Interviewer: The target is a FeoA family protein from Thermodesulfobacteriota, possibly a single domain of it, and the binder is an antibody Fv.

Target sequence: MTTNINLSNVCVGRSYCILGYELETSEYAQKLRKMGFVEGTPIELAPIKISDPMIFQIRGSRVALRKIEAKQIKVGEL

Starting heavy and light chains: VH: QVKLVQSGAEVKKPGASVKVSCKASGYTSTDVIVAWVRQAPGQGLEWIGEIIPAVGFTNYAQKFQGRATMTADTSTSTVYMELSSLRSEDTAVYYCARHDDSDDGLAVWGQGTTVTVSS VL: DIQMTQSPSSLSASVGDRVTITCQASQDVINLVNWYQQKPGKAPKLLIYYADNLQSGVPSRFSGSGSGTDYTFTISSLQPEDIATYYCQQFLLMGVTFGGGTKVEIK

The two are predicted to dock like this:
Amino acid sequence: MTTNINLSNVCVGRSYCILGYELETSEYAQKLRKMGFVEGTPIELAPIKISDPMIFQIRGSRVALRKIEAKQIKVGEL
Amino acid sequence: QVKLVQSGAEVKKPGASVKVSCKASGYTSTDVIVAWVRQAPGQGLEWIGEIIPAVGFTNYAQKFQGRATMTADTSTSTVYMELSSLRSEDTAVYYCARHDDSDDGLAVWGQGTTVTVSS
Amino acid sequence: DIQMTQSPSSLSASVGDRVTITCQASQDVINLVNWYQQKPGKAPKLLIYYADNLQSGVPSRFSGSGSGTDYTFTISSLQPEDIATYYCQQFLLMGVTFGGGTKVEIK
Repeated sequence: MTTNINLSNVCVGRSYCILGYELETSEYAQKLRKMGFVEGTPIELAPIKISDPMIFQIRGSRVALRKIEAKQIKVGEL
Repeated sequence: QVKLVQSGAEVKKPGASVKVSCKASGYTSTDVIVAWVRQAPGQGLEWIGEIIPAVGFTNYAQKFQGRATMTADTSTSTVYMELSSLRSEDTAVYYCARHDDSDDGLAVWGQGTTVTVSS
Repeated sequence: DIQMTQSPSSLSASVGDRVTITCQASQDVINLVNWYQQKPGKAPKLLIYYADNLQSGVPSRFSGSGSGTDYTFTISSLQPEDIATYYCQQFLLMGVTFGGGTKVEIK
């Protein structure tokens, strides 16, 4: 079953990859790319009790995003 | 009702370090973001960084990267902020503040800790 | 870092006046803006979160609005207890900065 998902909808214990961004604003997309959210990059949700912000493991680092920010990032399950 | 109680005032010489504590009382155990904000005399608010104790996540303002270190002791519901290589411009009131579970802002603030750096 | 340019730096108004304070971000912060009130000698108090949400227990005369780079904080009818300094805060991508503050006085 194929579903369209964004980074705010991912589950702990599963692996995903970055597919792109919902919005095409250059300044926001540039900041995300500098943080390592580049197409093809593996990403996982860290298991924490806090629902917002979300903490992700990406490129060997932990990065925090608010849910509204994570909604801007398209992902696919690996 | 959660309250944040900070350690007492500190007087330090340039080049020293200071470690301020922030203990949650009435806390009933939800991991939250704890932020540190300072305010120099007559000045505005300046964000230093934050910690999420449950996972050890830390995030520091670039200005304080390398000088500020935040740690937590979850068994005592206490967060610490250590600032090294102190200068006179580090003289300020240092606040800890935390998010509430339902709100995305800094809803609960400590009383502040005055740190004076004098030569 | 994203700059938050807050204006005015101070203002004086009468009880009952509408007071408006603005913050302009150096880039789009997608409504990730909070507003705080700080009275002399006290810690700041959260009033508005996510640009336009009123914090629990905060009087309805306080409000926030805006989008993109331009954000506004309003006191619809200024009261004597509203003497304070007000700060905006942005937190896009967890990169927090505050505005310079607006000191509000009653004449």

Where does the antibody sit?

Designer: It spans two neighboring surfaces. The light chain mainly covers a helical face that includes the target's Tyr28, Lys31, Met35 and Glu69. The heavy chain lies over a loop carrying Ile48, Ile50 and Pro53, and over strand residues Ile55, Arg62 and Ala64. Numbering is sequential along each chain, without an antibody numbering scheme.

Every structure here is computed, and every effect comes from comparing the scores of predicted interfaces rather than from measurement.

Interviewer: The first round is light-chain L93I, in CDR-L3. What happens?

Designer: It is strongly disfavored by the calculation. Light-chain Leu93 nestles among the target's Tyr28, Lys31, Leu32, Met35 and Glu69, with a backbone hydrogen bond to Glu69. With isoleucine, the model cannot place the antibody reliably. The two residues are equally large, but isoleucine branches next to the backbone, so this pocket probably selects for shape as well as hydrophobicity.

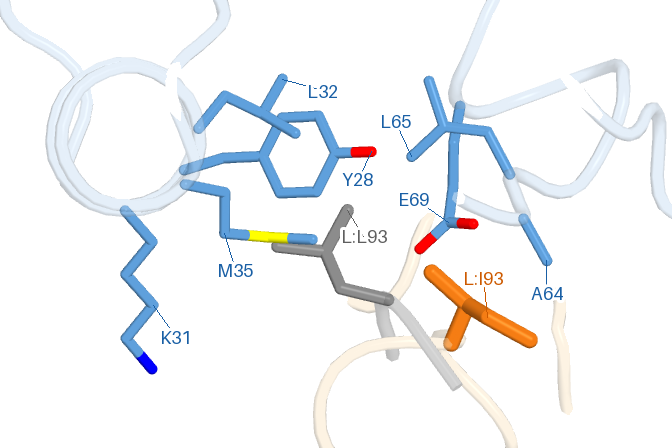
Light-chain L93I with the target's Tyr28, Lys31, Leu32, Met35 and Glu69, showing the old side chain in gray, the new one in orange and target residues in blue. Each close-up shows one of several predicted models, with close polar atoms joined by dashes; the text follows the consensus of the predictions, so the two can differ.

Interviewer: What about light-chain L32D, in CDR-L1?

Designer: That is predicted to impair binding severely. Light-chain Leu32 rests against the target's Ile68 and Glu69, while the aspartate variant has no dependable docking arrangement. A likely reason is that it gives up nonpolar contact and puts a negative charge beside a glutamate.

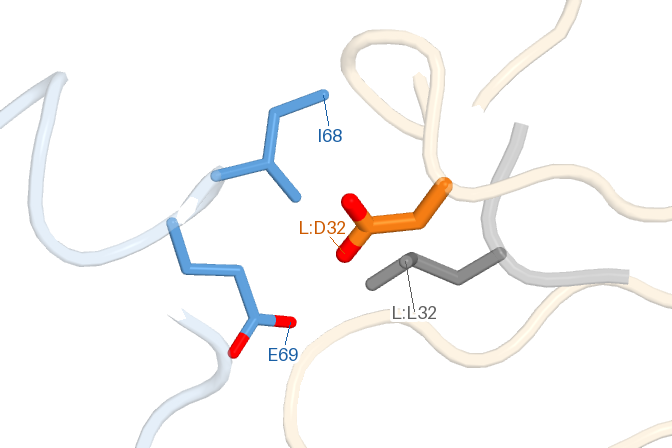
Light-chain L32D beside the target's Ile68 and Glu69.

Interviewer: And light-chain L32F at the same position?

Designer: It too is far inferior by the score, and the complex is too uncertain to read contacts from. Phenylalanine stays nonpolar, so hydrophobicity alone is not enough. Its rigid ring may not fit where leucine meets the target's Ile68 and Glu69.

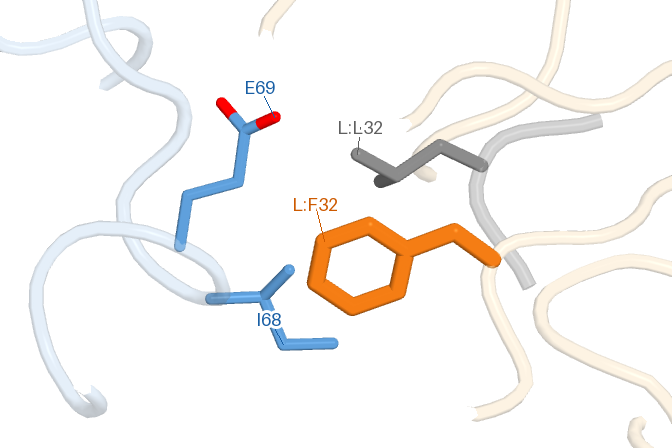
Light-chain L32F with the target's Ile68 and Glu69.

Interviewer: How does heavy-chain V55I, in CDR-H2, fare?

Designer: This edit is predicted to strengthen binding. Valine touches the target's Ile48 and makes a backbone hydrogen bond to Arg62. Isoleucine keeps both and also reaches the target's own Ile55, so the extra carbon seems to fill a nonpolar gap. Nearby, heavy-chain Asp31 gains a hydrogen bond to the backbone of the target's Lys49. This design becomes the parent.

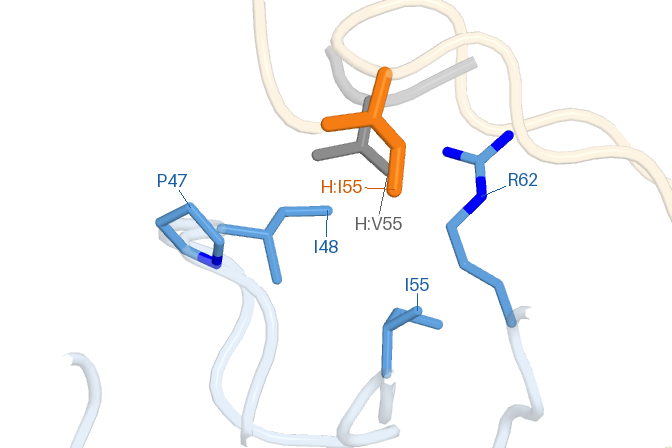
Heavy-chain V55I among the target's Pro47, Ile48, Ile55 and Arg62.

Interviewer: What does heavy-chain I33F do in CDR-H1?

Designer: It is expected to reduce affinity. In the parent, heavy-chain Ile33 meets the target's Ile50 and Pro53, whereas phenylalanine retains only Pro53. Heavy-chain Ile55 also loses its contact with the target's Ile55 and its backbone bond to Arg62. The larger ring may be nudging the neighboring loop out of place, and the parent stays.

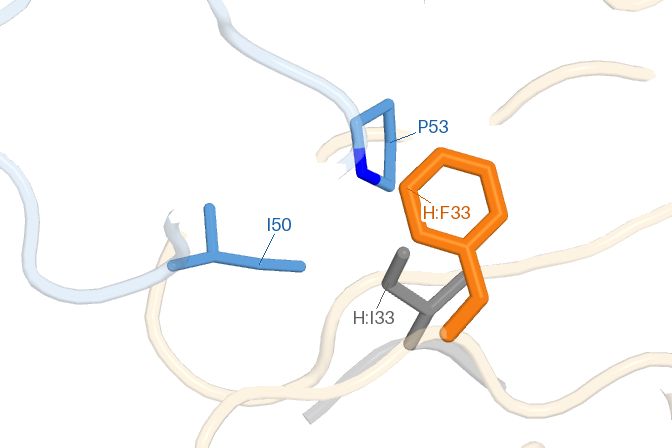
Heavy-chain I33F next to the target's Ile50 and Pro53.

Interviewer: Back in CDR-H2, what comes of heavy-chain F57V?

Designer: The calculation disfavors it heavily. The phenylalanine ring lies against the target's Arg62 and Ala64, and with valine no reliable complex emerges. A flat ring can cover an arginine side chain and the small alanine beside it, and valine is probably too short to do that.

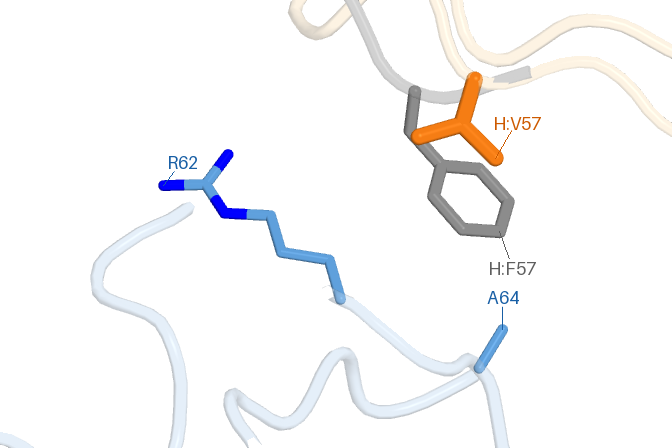
Heavy-chain F57V with the target's Arg62 and Ala64.

Interviewer: Light-chain L32F comes up again, now on the parent carrying heavy-chain V55I. What is the result?

Designer: Again it is predicted to weaken binding greatly. Leucine here touches the target's Arg66 as well as Ile68 and Glu69, and phenylalanine once more leaves the docking unresolved. The heavy-chain edit does not appear to make room for a ring.

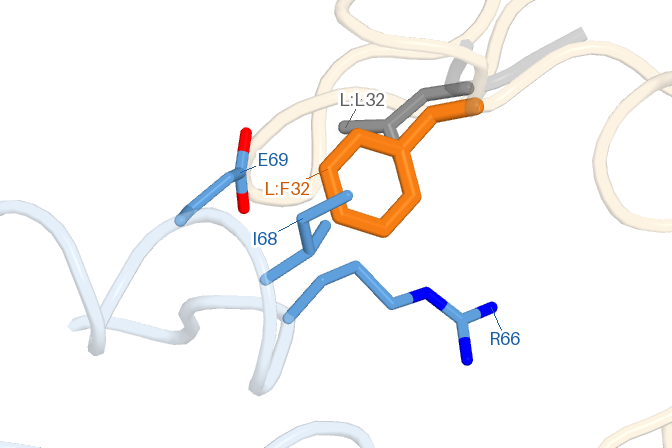
Light-chain L32F, laid onto the parent's pose, with the target's Arg66, Ile68 and Glu69.

Interviewer: How about light-chain I30R, also in CDR-L1?

Designer: It is superior by the score and is carried forward. In the parent, isoleucine contacts the target's Glu69. Arginine instead lies along Tyr28 and Gln72 and hydrogen-bonds to Gln72, which plausibly suits a long side chain with a polar tip.

Other contacts shift too. Heavy-chain Phe57 reaches the target's Ile55, light-chain Met94 reaches Arg66, and light-chain Tyr50 switches its hydrogen bond from Asp52 to Arg66, while light-chain Leu32 leaves Ile68. The gain may therefore be partly indirect.

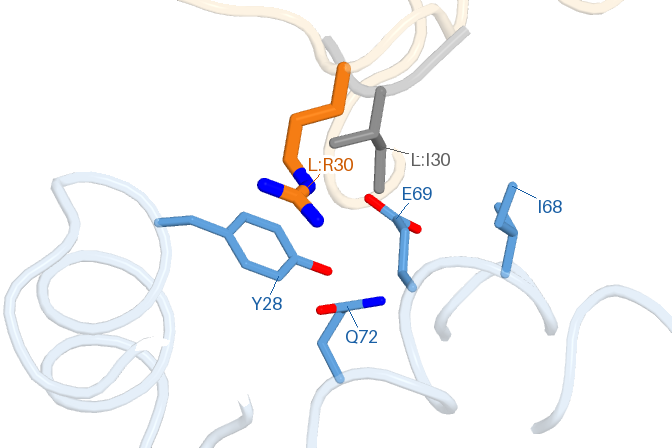
Light-chain I30R near the target's Tyr28, Ile68, Glu69 and Gln72.

Interviewer: What is the effect of heavy-chain D104H, in CDR-H3?

Designer: Predicted binding is essentially unchanged, so the parent stays. This aspartate forms a salt bridge with the target's Arg66 in the starting design, but by now it only grazes that residue, as does histidine. Light-chain Tyr50 regains its bond to the target's Asp52, and light-chain Met94 loses Arg66. Position 104 seems to contribute little in this pose.

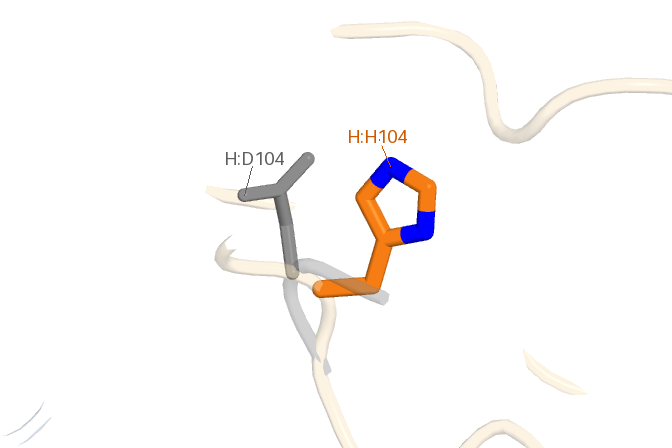
Heavy-chain D104H, with no target residue near enough to be drawn.

Interviewer: And heavy-chain D101N, in the same loop?

Designer: That edit is disfavored by the calculation. In the parent, heavy-chain Asp101 touches the target's Ile50 and hydrogen-bonds to both the side chain and backbone of Ser51. Asparagine holds no consistent contact, and light-chain Tyr50 loses its bond to the target's Arg66. The two side chains are similar in size, so the charged carboxylate is probably the better hydrogen-bond acceptor here.

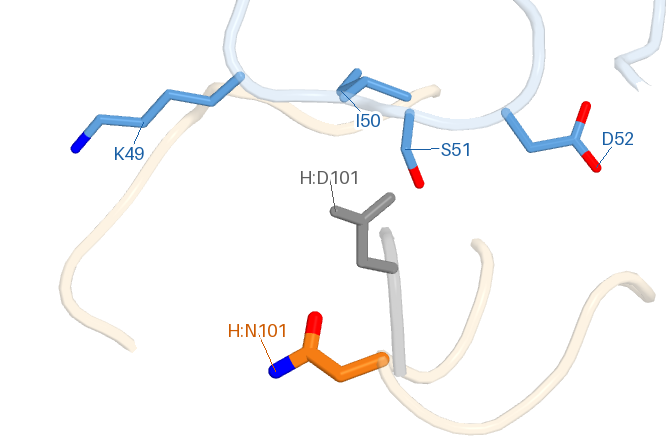
Heavy-chain D101N beside the target's Lys49, Ile50, Ser51 and Asp52.

Interviewer: Where does light-chain M94Y, in CDR-L3, leave the design?

Designer: Affinity is expected to fall sharply. Methionine fits among the target's Pro53, Ala64 and Arg66, but the tyrosine variant cannot be positioned with any certainty. A flexible, unbranched chain can presumably bend into a space that a stiff ring cannot enter.

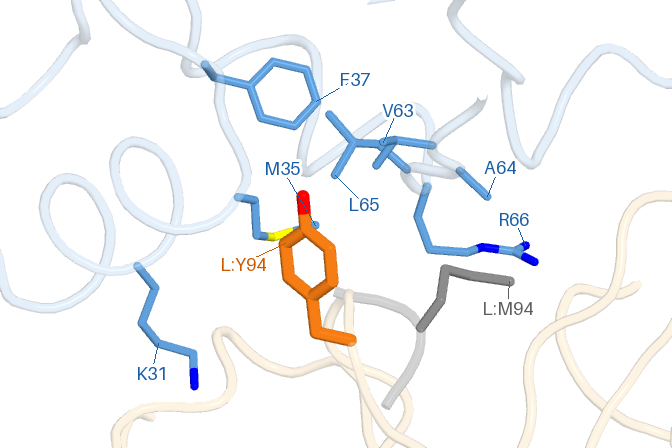
Light-chain M94Y, laid onto the parent's pose, with target residues including Met35, Phe37, Ala64 and Arg66.

Interviewer: What follows from light-chain Y50G, in CDR-L2?

Designer: It is far inferior to the parent by the score. The tyrosine hydrogen-bonds to the target's Arg66, and glycine yields no trustworthy placement. Glycine removes the whole side chain and loosens the backbone, so the missing bond need not be the only cause.

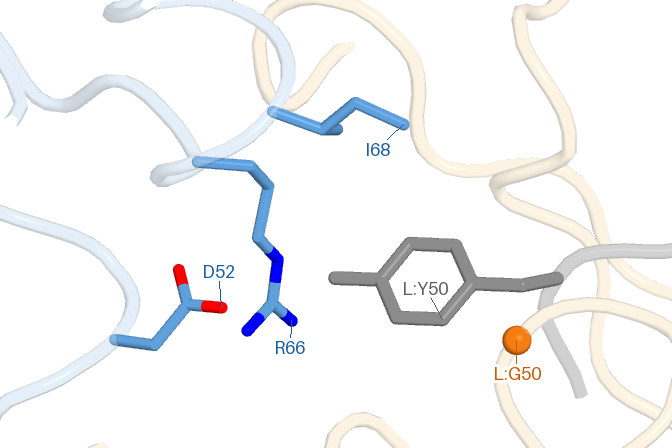
Light-chain Y50G with the target's Asp52, Arg66 and Ile68.

Interviewer: What does light-chain L32Y give?

Designer: A large predicted weakening of binding. Leucine now touches only the target's Glu69, yet tyrosine leaves the model without a settled complex. Together with aspartate and phenylalanine, this suggests that the position needs a nonpolar side chain of moderate size.

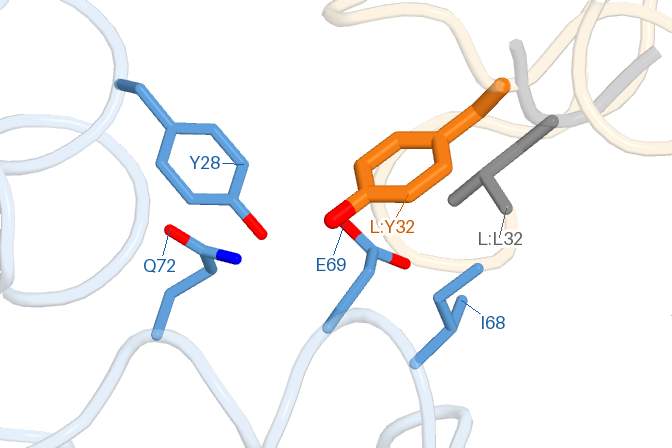
Light-chain L32Y near the target's Tyr28, Ile68, Glu69 and Gln72.

Interviewer: How does light-chain R30F compare with the parent?

Designer: It is predicted to impair binding markedly. Arginine's contacts with the target's Tyr28 and Gln72 disappear, including the hydrogen bond, and phenylalanine finds no lasting partner. Heavy-chain Asp101 also loses its hold on the target's Ile50 and Ser51. Since isoleucine is tolerated here, the ring's shape may matter as well as the loss of the polar tip.

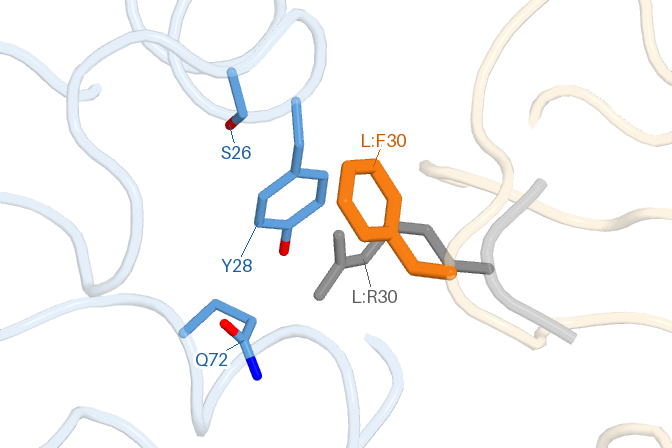
Light-chain R30F with the target's Ser26, Tyr28 and Gln72.

Interviewer: And heavy-chain F57W?

Designer: This edit is expected to enhance affinity, and it is kept. Tryptophan preserves phenylalanine's contacts with the target's Ile55, Arg62 and Ala64 and adds a hydrogen bond to the backbone of Arg62, presumably through its ring NH. Heavy-chain Ile52 also gains contact with the target's Ile50.

There are apparent costs: heavy-chain Asp103 approaches the similarly charged Asp52 of the target, light-chain Tyr50 loses its bond to Arg66, and light-chain Leu92 leaves Tyr28. Given the valine result, a broad aromatic face seems to suit position 57.

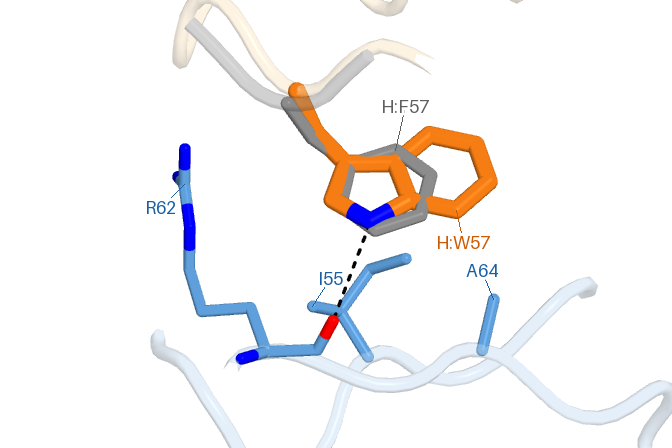
Heavy-chain F57W against the target's Ile55, Arg62 and Ala64.

Interviewer: Which design comes out best overall?

Designer: The one combining heavy-chain V55I/F57W with light-chain I30R. It is predicted to improve binding greatly over the start, though confidence in its interface is only moderate.

Final sequences: VH: QVKLVQSGAEVKKPGASVKVSCKASGYTSTDVIVAWVRQAPGQGLEWIGEIIPAIGWTNYAQKFQGRATMTADTSTSTVYMELSSLRSEDTAVYYCARHDDSDDGLAVWGQGTTVTVSS VL: DIQMTQSPSSLSASVGDRVTITCQASQDVRNLVNWYQQKPGKAPKLLIYYADNLQSGVPSRFSGSGSGTDYTFTISSLQPEDIATYYCQQFLLMGVTFGGGTKVEIK

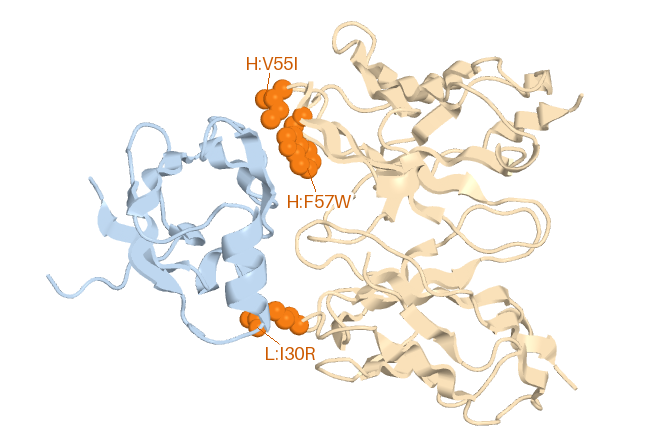
The whole final complex, with the target in pale blue, the binder in pale orange and side chains that differ from the start as orange spheres.

Interviewer: So what does this target want from a binder?

Designer: The predictions favor closely fitted nonpolar side chains, supported by a few hydrogen bonds. On the heavy chain, that means isoleucine at 55 against the target's Ile48 and Ile55, tryptophan at 57 over Arg62 and Ala64, and isoleucine at 33 by Pro53. On the light chain, they favor Leu93 in the helical pocket, Leu32 beside the target's Glu69, flexible Met94 by Pro53 and Ala64, and long, polar Arg30 along Tyr28.

They also favor keeping heavy-chain Asp101 and light-chain Tyr50, although neither shows a steady contact in the final model, and the bond from light-chain Arg30 to the target's Gln72 is absent there too.

They argue against aromatic rings at light-chain 30, 32 and 94 or heavy-chain 33, a negative charge at light-chain 32, branching near the backbone at light-chain 93, and small side chains at heavy-chain 57 or light-chain 50.